# Reading a minibinder's interface, one change at a time

The target is a YqgF/RNase H-like domain-containing protein from Candidatus Peregrinibacteria, possibly just one domain of it.

Target sequence: MSSPTVLGFDIGTRHTGVAIAFADSGMAVTKDTIDHTSNEELLASIGALVAQHHVKHCILGLPRLPGGEEGGQAAFVRSIGDKLAQKGMKVSYIDERYTTARNSQYDGNAAAACSILTIYLERTKNLT

Starting minibinder: SLLEELKEELQRKKNLKAKYKRLAKKALKKGFSEEMKKEMRKSYKNMMLRYSQLIKQLKEDIAKEEAQ

In silico complex, binder last:
């Protein structure tokens, strides 16, 4: 049975990490980080990737505040997910912790997205 | 507890690193284009480094928590 192409995202306010699992590969692969200054820019960039790769399912990492509470960053991620769903995308969320290096650098954005997508792929393998 | 959470996360990261490695090696044996395999190999190298960094950080955090 073939597996579809899926995109994974680590959404931030100015930088969004990107990973892809190409159809039938079973492997999450890092892609170039999206640099954006508006929600419209981010949604346009995601839309271009969706169209380019014929994607129907996006996996978004869901950040949490210290103490486990969902704050403004989680609300932001969910607002992007809602808009993707309004466009007909299937959207799933992965609660990912301990993905951020202590230095708070953006060099790990694509790696975080790749880890999120790998967790998703593991879960769907076990469901089939 | 925080210590238990860190230890569980350390084990999760070790398991994910191993699984990603296995999945990447399997994918590279398939008949994908050389262009796509180049992307796969770049991602593999970066992810192995990233998982090693996260595992090291978790070990340091566990040691700090045990010292308190």
């Amino acid at each position: 049975m073939s597996s579809p192409t899926v995109l994974g995202f680590d959404i931030g306010t100015r930088h969004t990490g990107v990973a892809i699992a190409f159809a039938d590969s079973g492997m999450a692969v890092t892609k170039d980080t999206i640099d954006h200054t508006s929600n419209e820019e981010l949604l346009a960039s995601i839309g271009a990737l969706v169209a380019q790769h014929h994607v129907k399912h996006c996996i978004l990492g869901l950040p949490r505040l210290p103490g486990g509470e969902e704050g403004g960053q989680a609300a932001f991620v969910r607002s992007i997910g809602d808009k993707l769903a309004q466009k007909g995308m299937k959207v799933s969320y992965i609660d990912e912790r301990y993905t951020t290096a202590r230095n708070s650098q953006y060099d790990g954005n694509a790696a975080a997205a790749c880890s999120i997508l790998t967790i998703y792929l593991e879960r769907t393998k076990n469901l089939t | 507890s925080l210590l238990e959470e860190l230890k569980e996360e350390l084990q999760r990261k070790k398991n994910l690193k191993a699984k990603y490695k296995r999945l990447a090696k399997k994918a590279l044996k398939k008949g994908f284009s050389e262009e796509m395999k180049k992307e796969m190999r770049k991602s593999y190298k970066n992810m192995m480094l990233r998982y090693s960094q996260l595992i090291k950080q978790l070990k340091e955090d566990i040691a700090k928590e045990e010292a308190q």

Every structure and every shift in binding described here is predicted by computation, and none is confirmed by measurement.

## Round 1: A24Y

The A24Y mutation is predicted to compromise affinity for the target. In the binder's first helix, Ala24 rests against target Met27. Tyrosine keeps that contact without finding another partner, so its bulk may simply be awkward here.

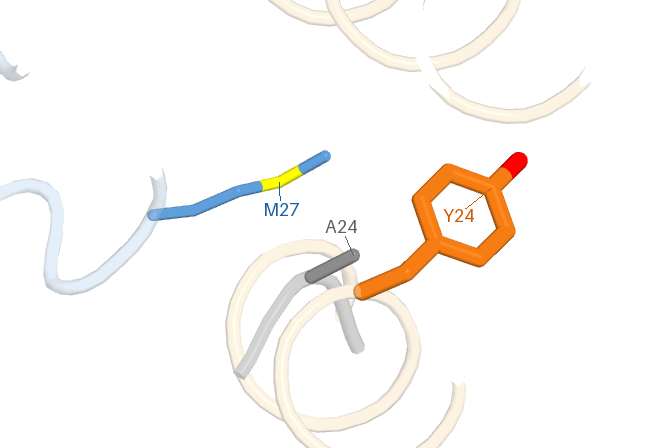
A24Y beside target Met27, with the old side chain gray, the new one orange and target residues blue. Only one of the repeated predictions is pictured each time, with dashes for its possible hydrogen bonds; the text goes by what most predictions agree on, which may be fewer bonds.

## Round 2: K19R, Y20I, L54F

Here is the call for K19R, Y20I and L54F: predicted binding is sharply down. Arg19 preserves the salt bridge to target Glu122, and Phe54, in the second helix, gains contacts. The likeliest culprit is Ile20: Tyr20 reaches target Met27, Cys114 and Thr118 and hydrogen-bonds to the Ala28 backbone, whereas isoleucine keeps only Cys114.

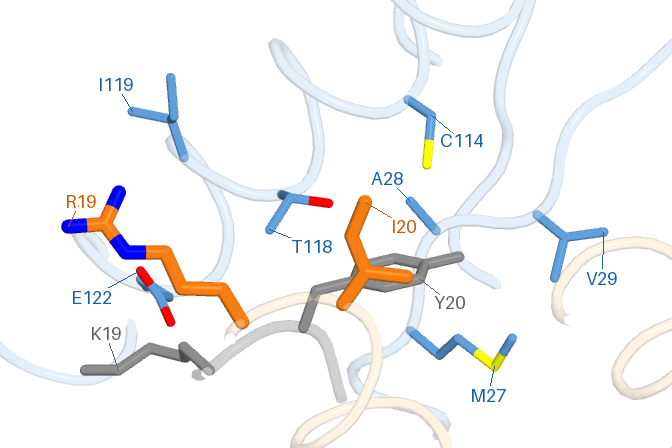
Y20I and K19R with target Met27, Ala28, Cys114, Thr118 and Glu122.

## Round 3: K19P, A27T, E39R

Carrying K19P, A27T and E39R, the design is predicted to bind far more weakly than the incumbent. Thr27 adds a hydrogen bond to the target's Ser25 backbone, but the salt bridges from binder Lys19 to Glu122 and binder Glu39 to Lys31 vanish, and the pose shifts. Proline may also distort the first helix.

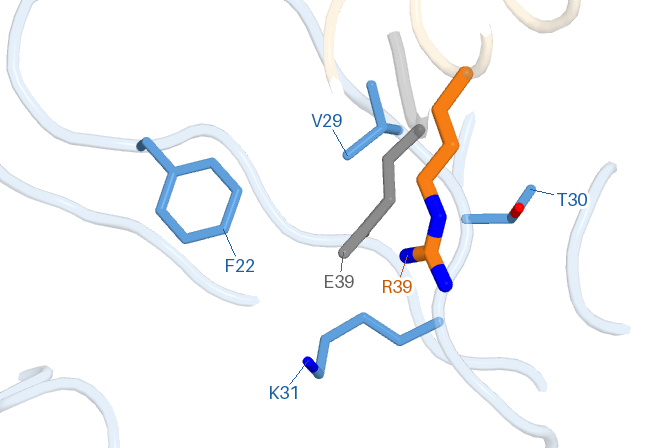
E39R near target Val29, Thr30 and Lys31.

## Round 4: M40W, Y51Q, D61E

The M40W, Y51Q and D61E mutations, all in the second helix, lower predicted affinity. Trp40 adds target Val29 to its Met27 contact, Gln51 grazes target Ser115 as before, and Glu61 drops the salt bridge to target Arg102. The binder moves, pulling Ala24 and Ala27 off Met27, perhaps to accommodate tryptophan.

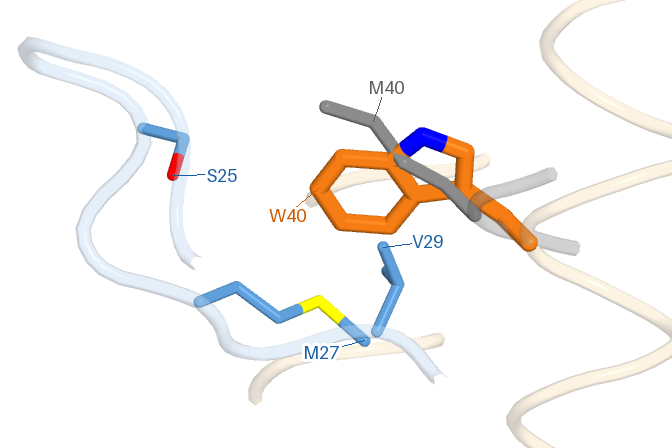
M40W with target Ser25, Met27 and Val29.

## Round 5: Q53D

For Q53D, the call is that predicted binding is down. Gln53 in the second helix has no stable partner, and aspartate only brushes target Ala101, Asn103 and Tyr106. The contacts do not explain the decline, though aspartate is a poor helix former.

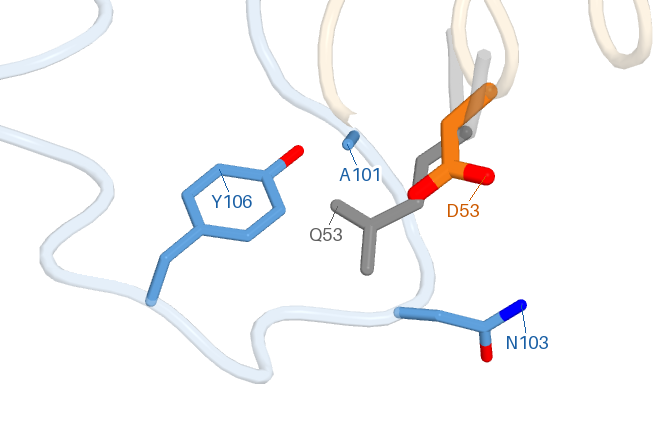
Q53D near target Ala101, Asn103 and Tyr106.

## Round 6: Y20V, A27E, R50P

With Y20V, A27E and R50P, the design is expected to bind much more weakly than the incumbent. No reliable pose emerges. Valine removes Tyr20's ring, glutamate brings charge beside target Met27, and proline interrupts the second helix where Arg50 meets target Ala111. Any could be responsible.

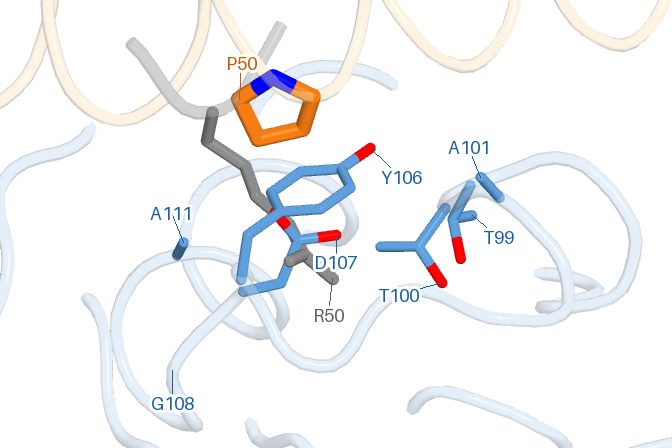
R50P with target Ala101, Tyr106, Asp107 and Ala111.

## Round 7: L16N, E39R, E60W

Together, L16N, E39R and E60W severely compromise predicted affinity. The binder's placement becomes uncertain. Asparagine replaces a hydrophobic partner of target Ile119, and arginine reverses the charge facing target Lys31, both plausible causes. Binder Glu60 has no lasting contact to lose.

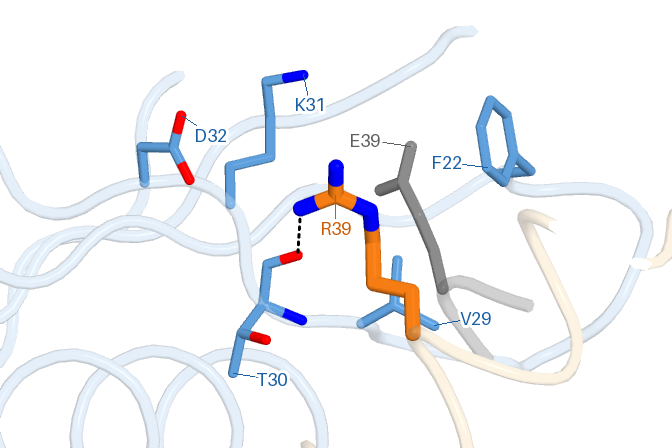
E39R with target Val29, Thr30, Lys31 and Asp32.

## Round 8: F32I, E39K, M47F

The call for F32I, E39K and M47F is that predicted binding is far down. Ile32, in the binder's loop, loses target Ser25, and Lys39 cannot pair with target Lys31. Phe47 keeps target Cys114 but trades Thr30 and Ala111 for Thr118, possibly crowding binder Tyr20, which leaves Cys114 and Thr118.

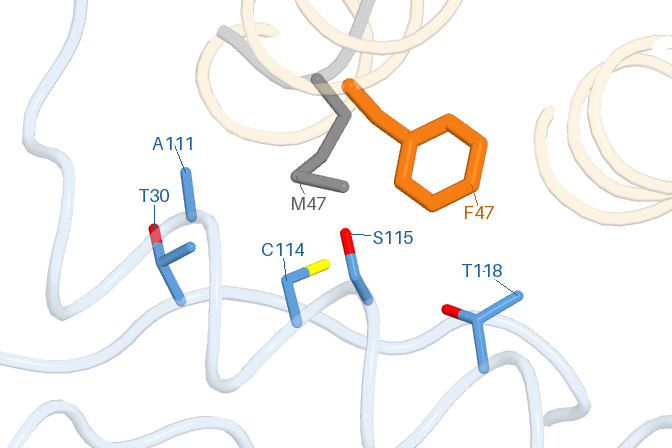
M47F among target Thr30, Ala111, Cys114 and Thr118.

## Round 9: Q57I

Carrying Q57I, the design is predicted to be a far weaker binder than the incumbent. Gln57 holds no consistent contact at this stage, yet with isoleucine no trustworthy pose is found. The contacts leave this unexplained, though the second helix may need a polar group here.

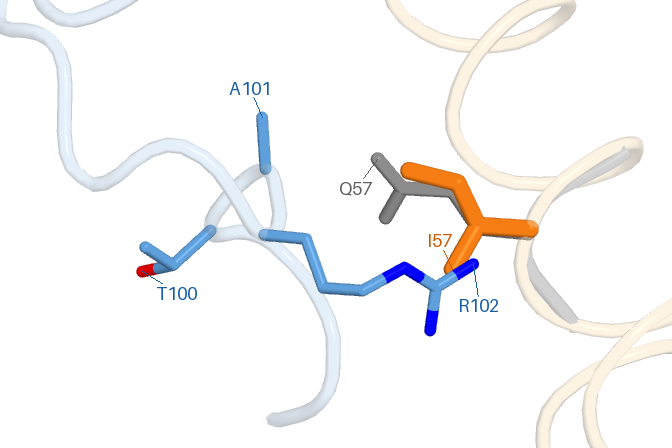
Q57I laid onto the earlier design's pose, near target Thr100, Ala101 and Arg102.

## Round 10: N46I

The N46I mutation is predicted to spare affinity. Asn46 in the second helix has no regular partner, and isoleucine only skims target Thr30 and Ala111, apparently too lightly to matter. The starting design remains the incumbent.

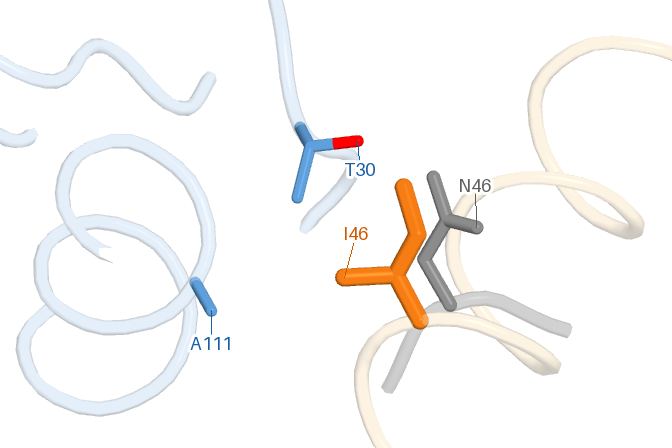
N46I near target Thr30 and Ala111.

## Round 11: F32L

Here is the call for F32L: predicted binding is steeply down. Like isoleucine earlier, leucine loses the contact that Phe32 makes with target Ser25. This isolated change suggests that the binder's loop needs the ring's reach or flat shape, beyond mere hydrophobicity.

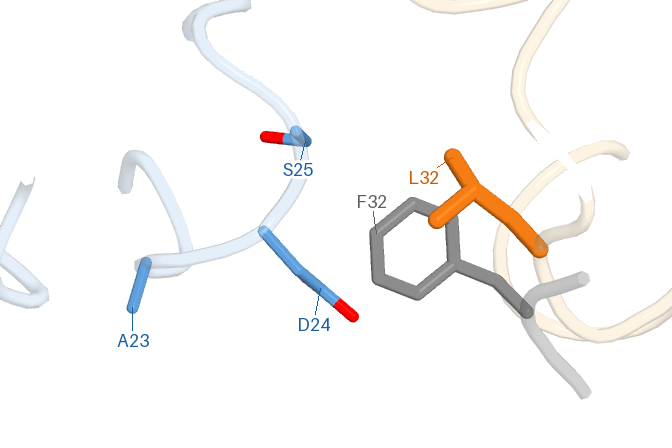
F32L beside target Ala23, Asp24 and Ser25.

## Round 12: E9Q, K19I, N46I

Carrying E9Q, K19I and N46I, the design is predicted to bind more strongly than the incumbent. Gln9 still lies against target Tyr98, Ile19 touches target Glu122 without the salt bridge, and Ile46 grazes target Thr30. These contacts offer no clear reason. N46I alone is neutral, which points to the first-helix changes or the combination. All three carry forward.

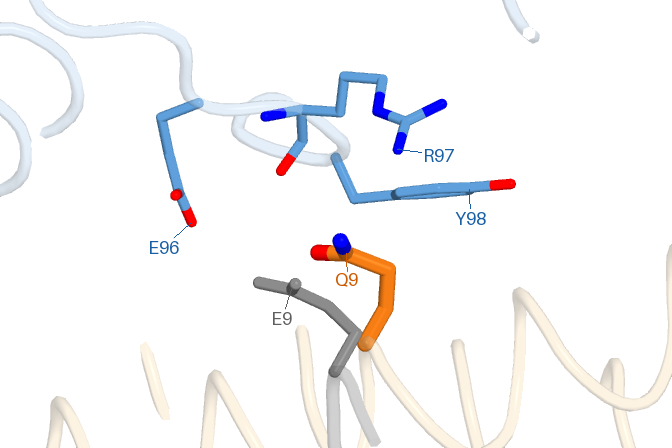
E9Q with target Glu96, Arg97 and Tyr98.

## Round 13: R50Y

The R50Y mutation boosts predicted affinity. In the incumbent, Arg50 touches target Ala111 and forms a salt bridge with Asp107. Tyrosine gives up the bridge but packs against target Thr99, Ala101, Tyr106 and Ala111, hydrogen-bonding to the Thr99 backbone. Binder Ile46 and Leu49 also settle against Tyr106. A ring with a polar tip seems to suit this pocket, and Tyr50 joins the incumbent.

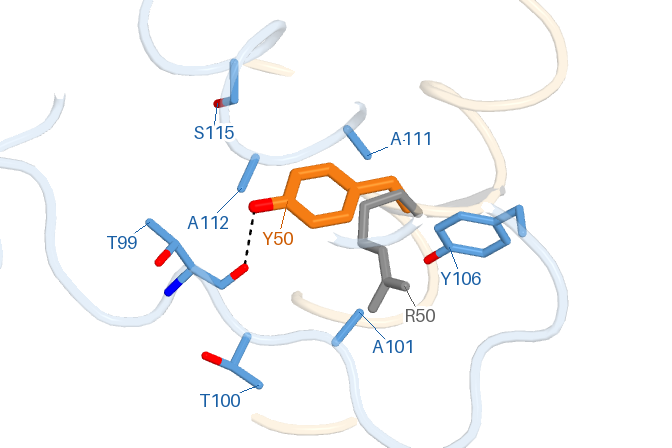
R50Y among target Thr99, Ala101, Tyr106 and Ala111.

## Round 14: Y20W

For Y20W, the call is that predicted binding is down. Tryptophan retains tyrosine's packing and its hydrogen bond to the target's Ala28 backbone. However, the salt bridges from binder Arg22 to Glu122 and binder Glu39 to Lys31 disappear, so the larger ring may disturb the surrounding fit.

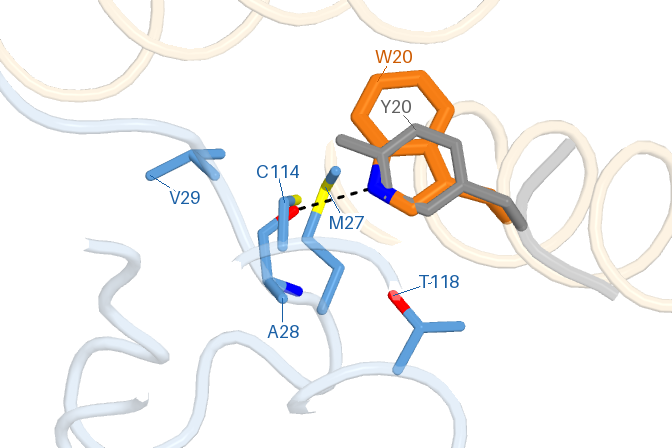
Y20W with target Met27, Ala28, Cys114 and Thr118.

## Round 15: A24S

With A24S, the design is expected to bind about as well as the incumbent, which keeps alanine. Serine preserves the contact with target Met27. Set beside tyrosine's result, this suggests that small size matters here.

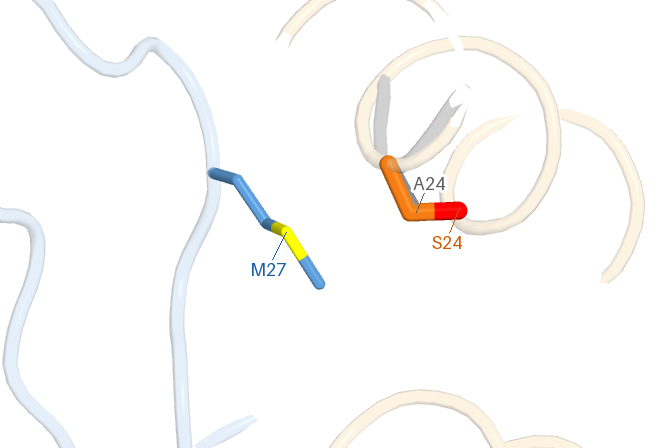
A24S beside target Met27.

## Round 16: L16H, A24Q, E39P

The L16H, A24Q and E39P mutations are predicted to compromise affinity. His16 and Gln24 still touch target Ile119 and Met27 respectively, but put polar groups against hydrophobic partners. Pro39 forfeits the bridge to target Lys31 and may strain the second helix. Their effects cannot be separated.

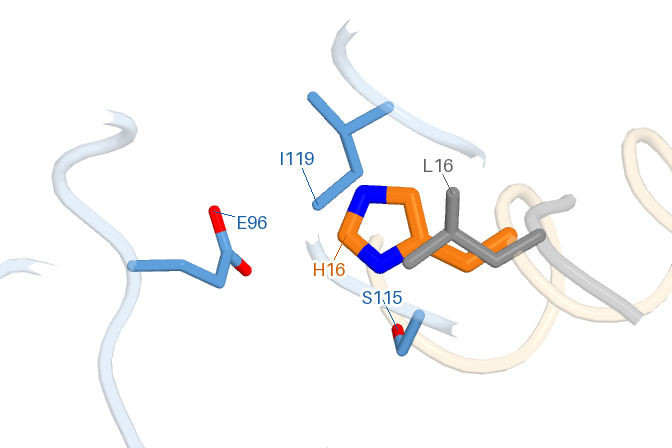
L16H with target Glu96, Ser115 and Ile119.

## Round 17: L6T, Y50L, Q57R

Here is the call for L6T, Y50L and Q57R: predicted binding is down. Thr6 largely lets go of target Tyr98, while Leu50 loses target Thr99 and Tyr106. Gln57 by now hydrogen-bonds to the backbone of target Thr100 and Arg102, and arginine swaps those bonds for a like charge near Arg102. Each could contribute.

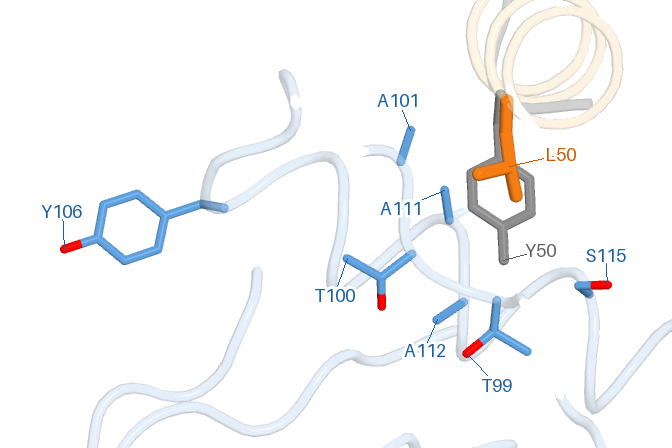
Y50L among target Thr99, Ala101, Tyr106 and Ala111.

## Round 18: I46E

Carrying I46E, the design is predicted to bind far more weakly than the incumbent. Glutamate abandons isoleucine's contact with target Tyr106, and binder Tyr20 loses target Met27 and Ala28. Since asparagine is tolerated here earlier, the trouble may be the negative charge or the lost packing around binder Tyr50.

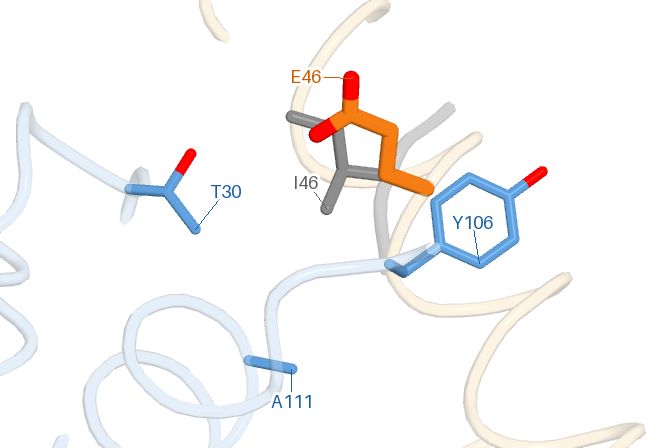
I46E near target Thr30, Tyr106 and Ala111.

## Round 19: E5Q, R12A, Y20H

The E5Q, R12A and Y20H mutations are predicted to spare affinity, and the incumbent stays. Gln5 and Ala12 surrender salt bridges to target Arg97 and Glu96 respectively, while His20 exchanges tyrosine's contacts for a hydrogen bond to target Thr118. Removing binder Arg12 may relieve repulsion from target Arg123, so gains and losses could be cancelling.

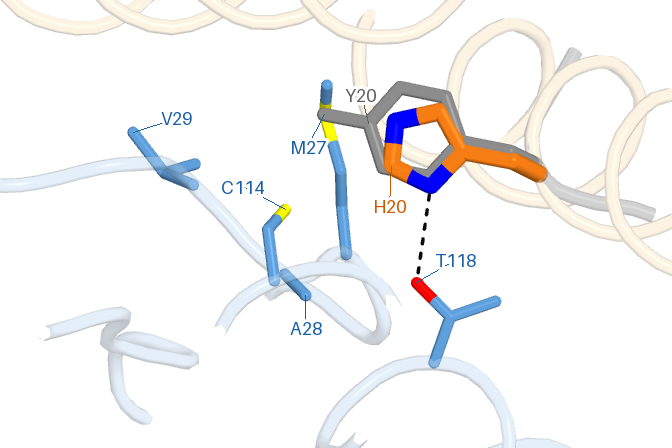
Y20H with target Met27, Ala28, Cys114 and Thr118.

## The resulting design

The best design comes from round 13 and carries E9Q, K19I, N46I and R50Y. Its modelled interface is confident, and it is predicted to bind far better than the start.

Final sequence: SLLEELKEQLQRKKNLKAIYKRLAKKALKKGFSEEMKKEMRKSYKIMMLYYSQLIKQLKEDIAKEEAQ

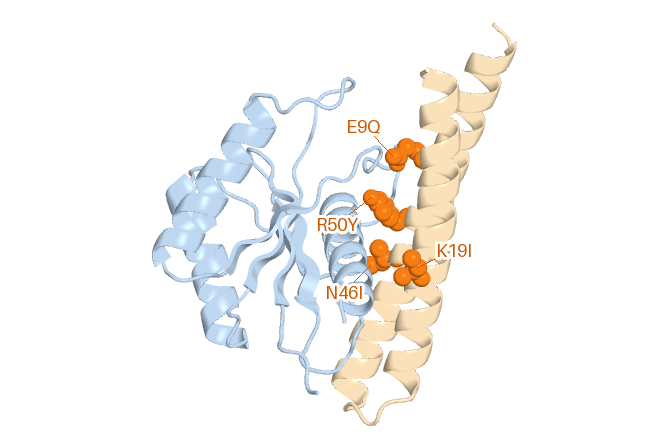
The final complex, with the target pale blue, the binder pale orange and side chains that differ from the start as orange spheres.

## What this target wants

The predictions favor aromatic side chains at three binder positions: Tyr50 in the pocket by target Thr99 and Tyr106, Phe32 against target Ser25, and Tyr20 between target Met27 and Thr118. Histidine passes at position 20 alongside other changes, whereas tryptophan fares worse.

Around these, they favor alanine or serine at binder position 24, Ile46 against target Tyr106, and glutamine at 53 and 57, which in the final model bond to the target's backbone. Binder Gln9 and Ile19 are favored as part of a set. Keeping Leu16, Met40, Met47 and the Glu39 bridge to target Lys31 also looks prudent, though these are only ever changed in groups.

The predictions argue against bulk at binder position 24, aliphatic replacements at 32, acids at 46 or 53, and isoleucine at 57. On evidence from combined changes alone, they also discourage positive charge at 39 or 57 and proline within either helix.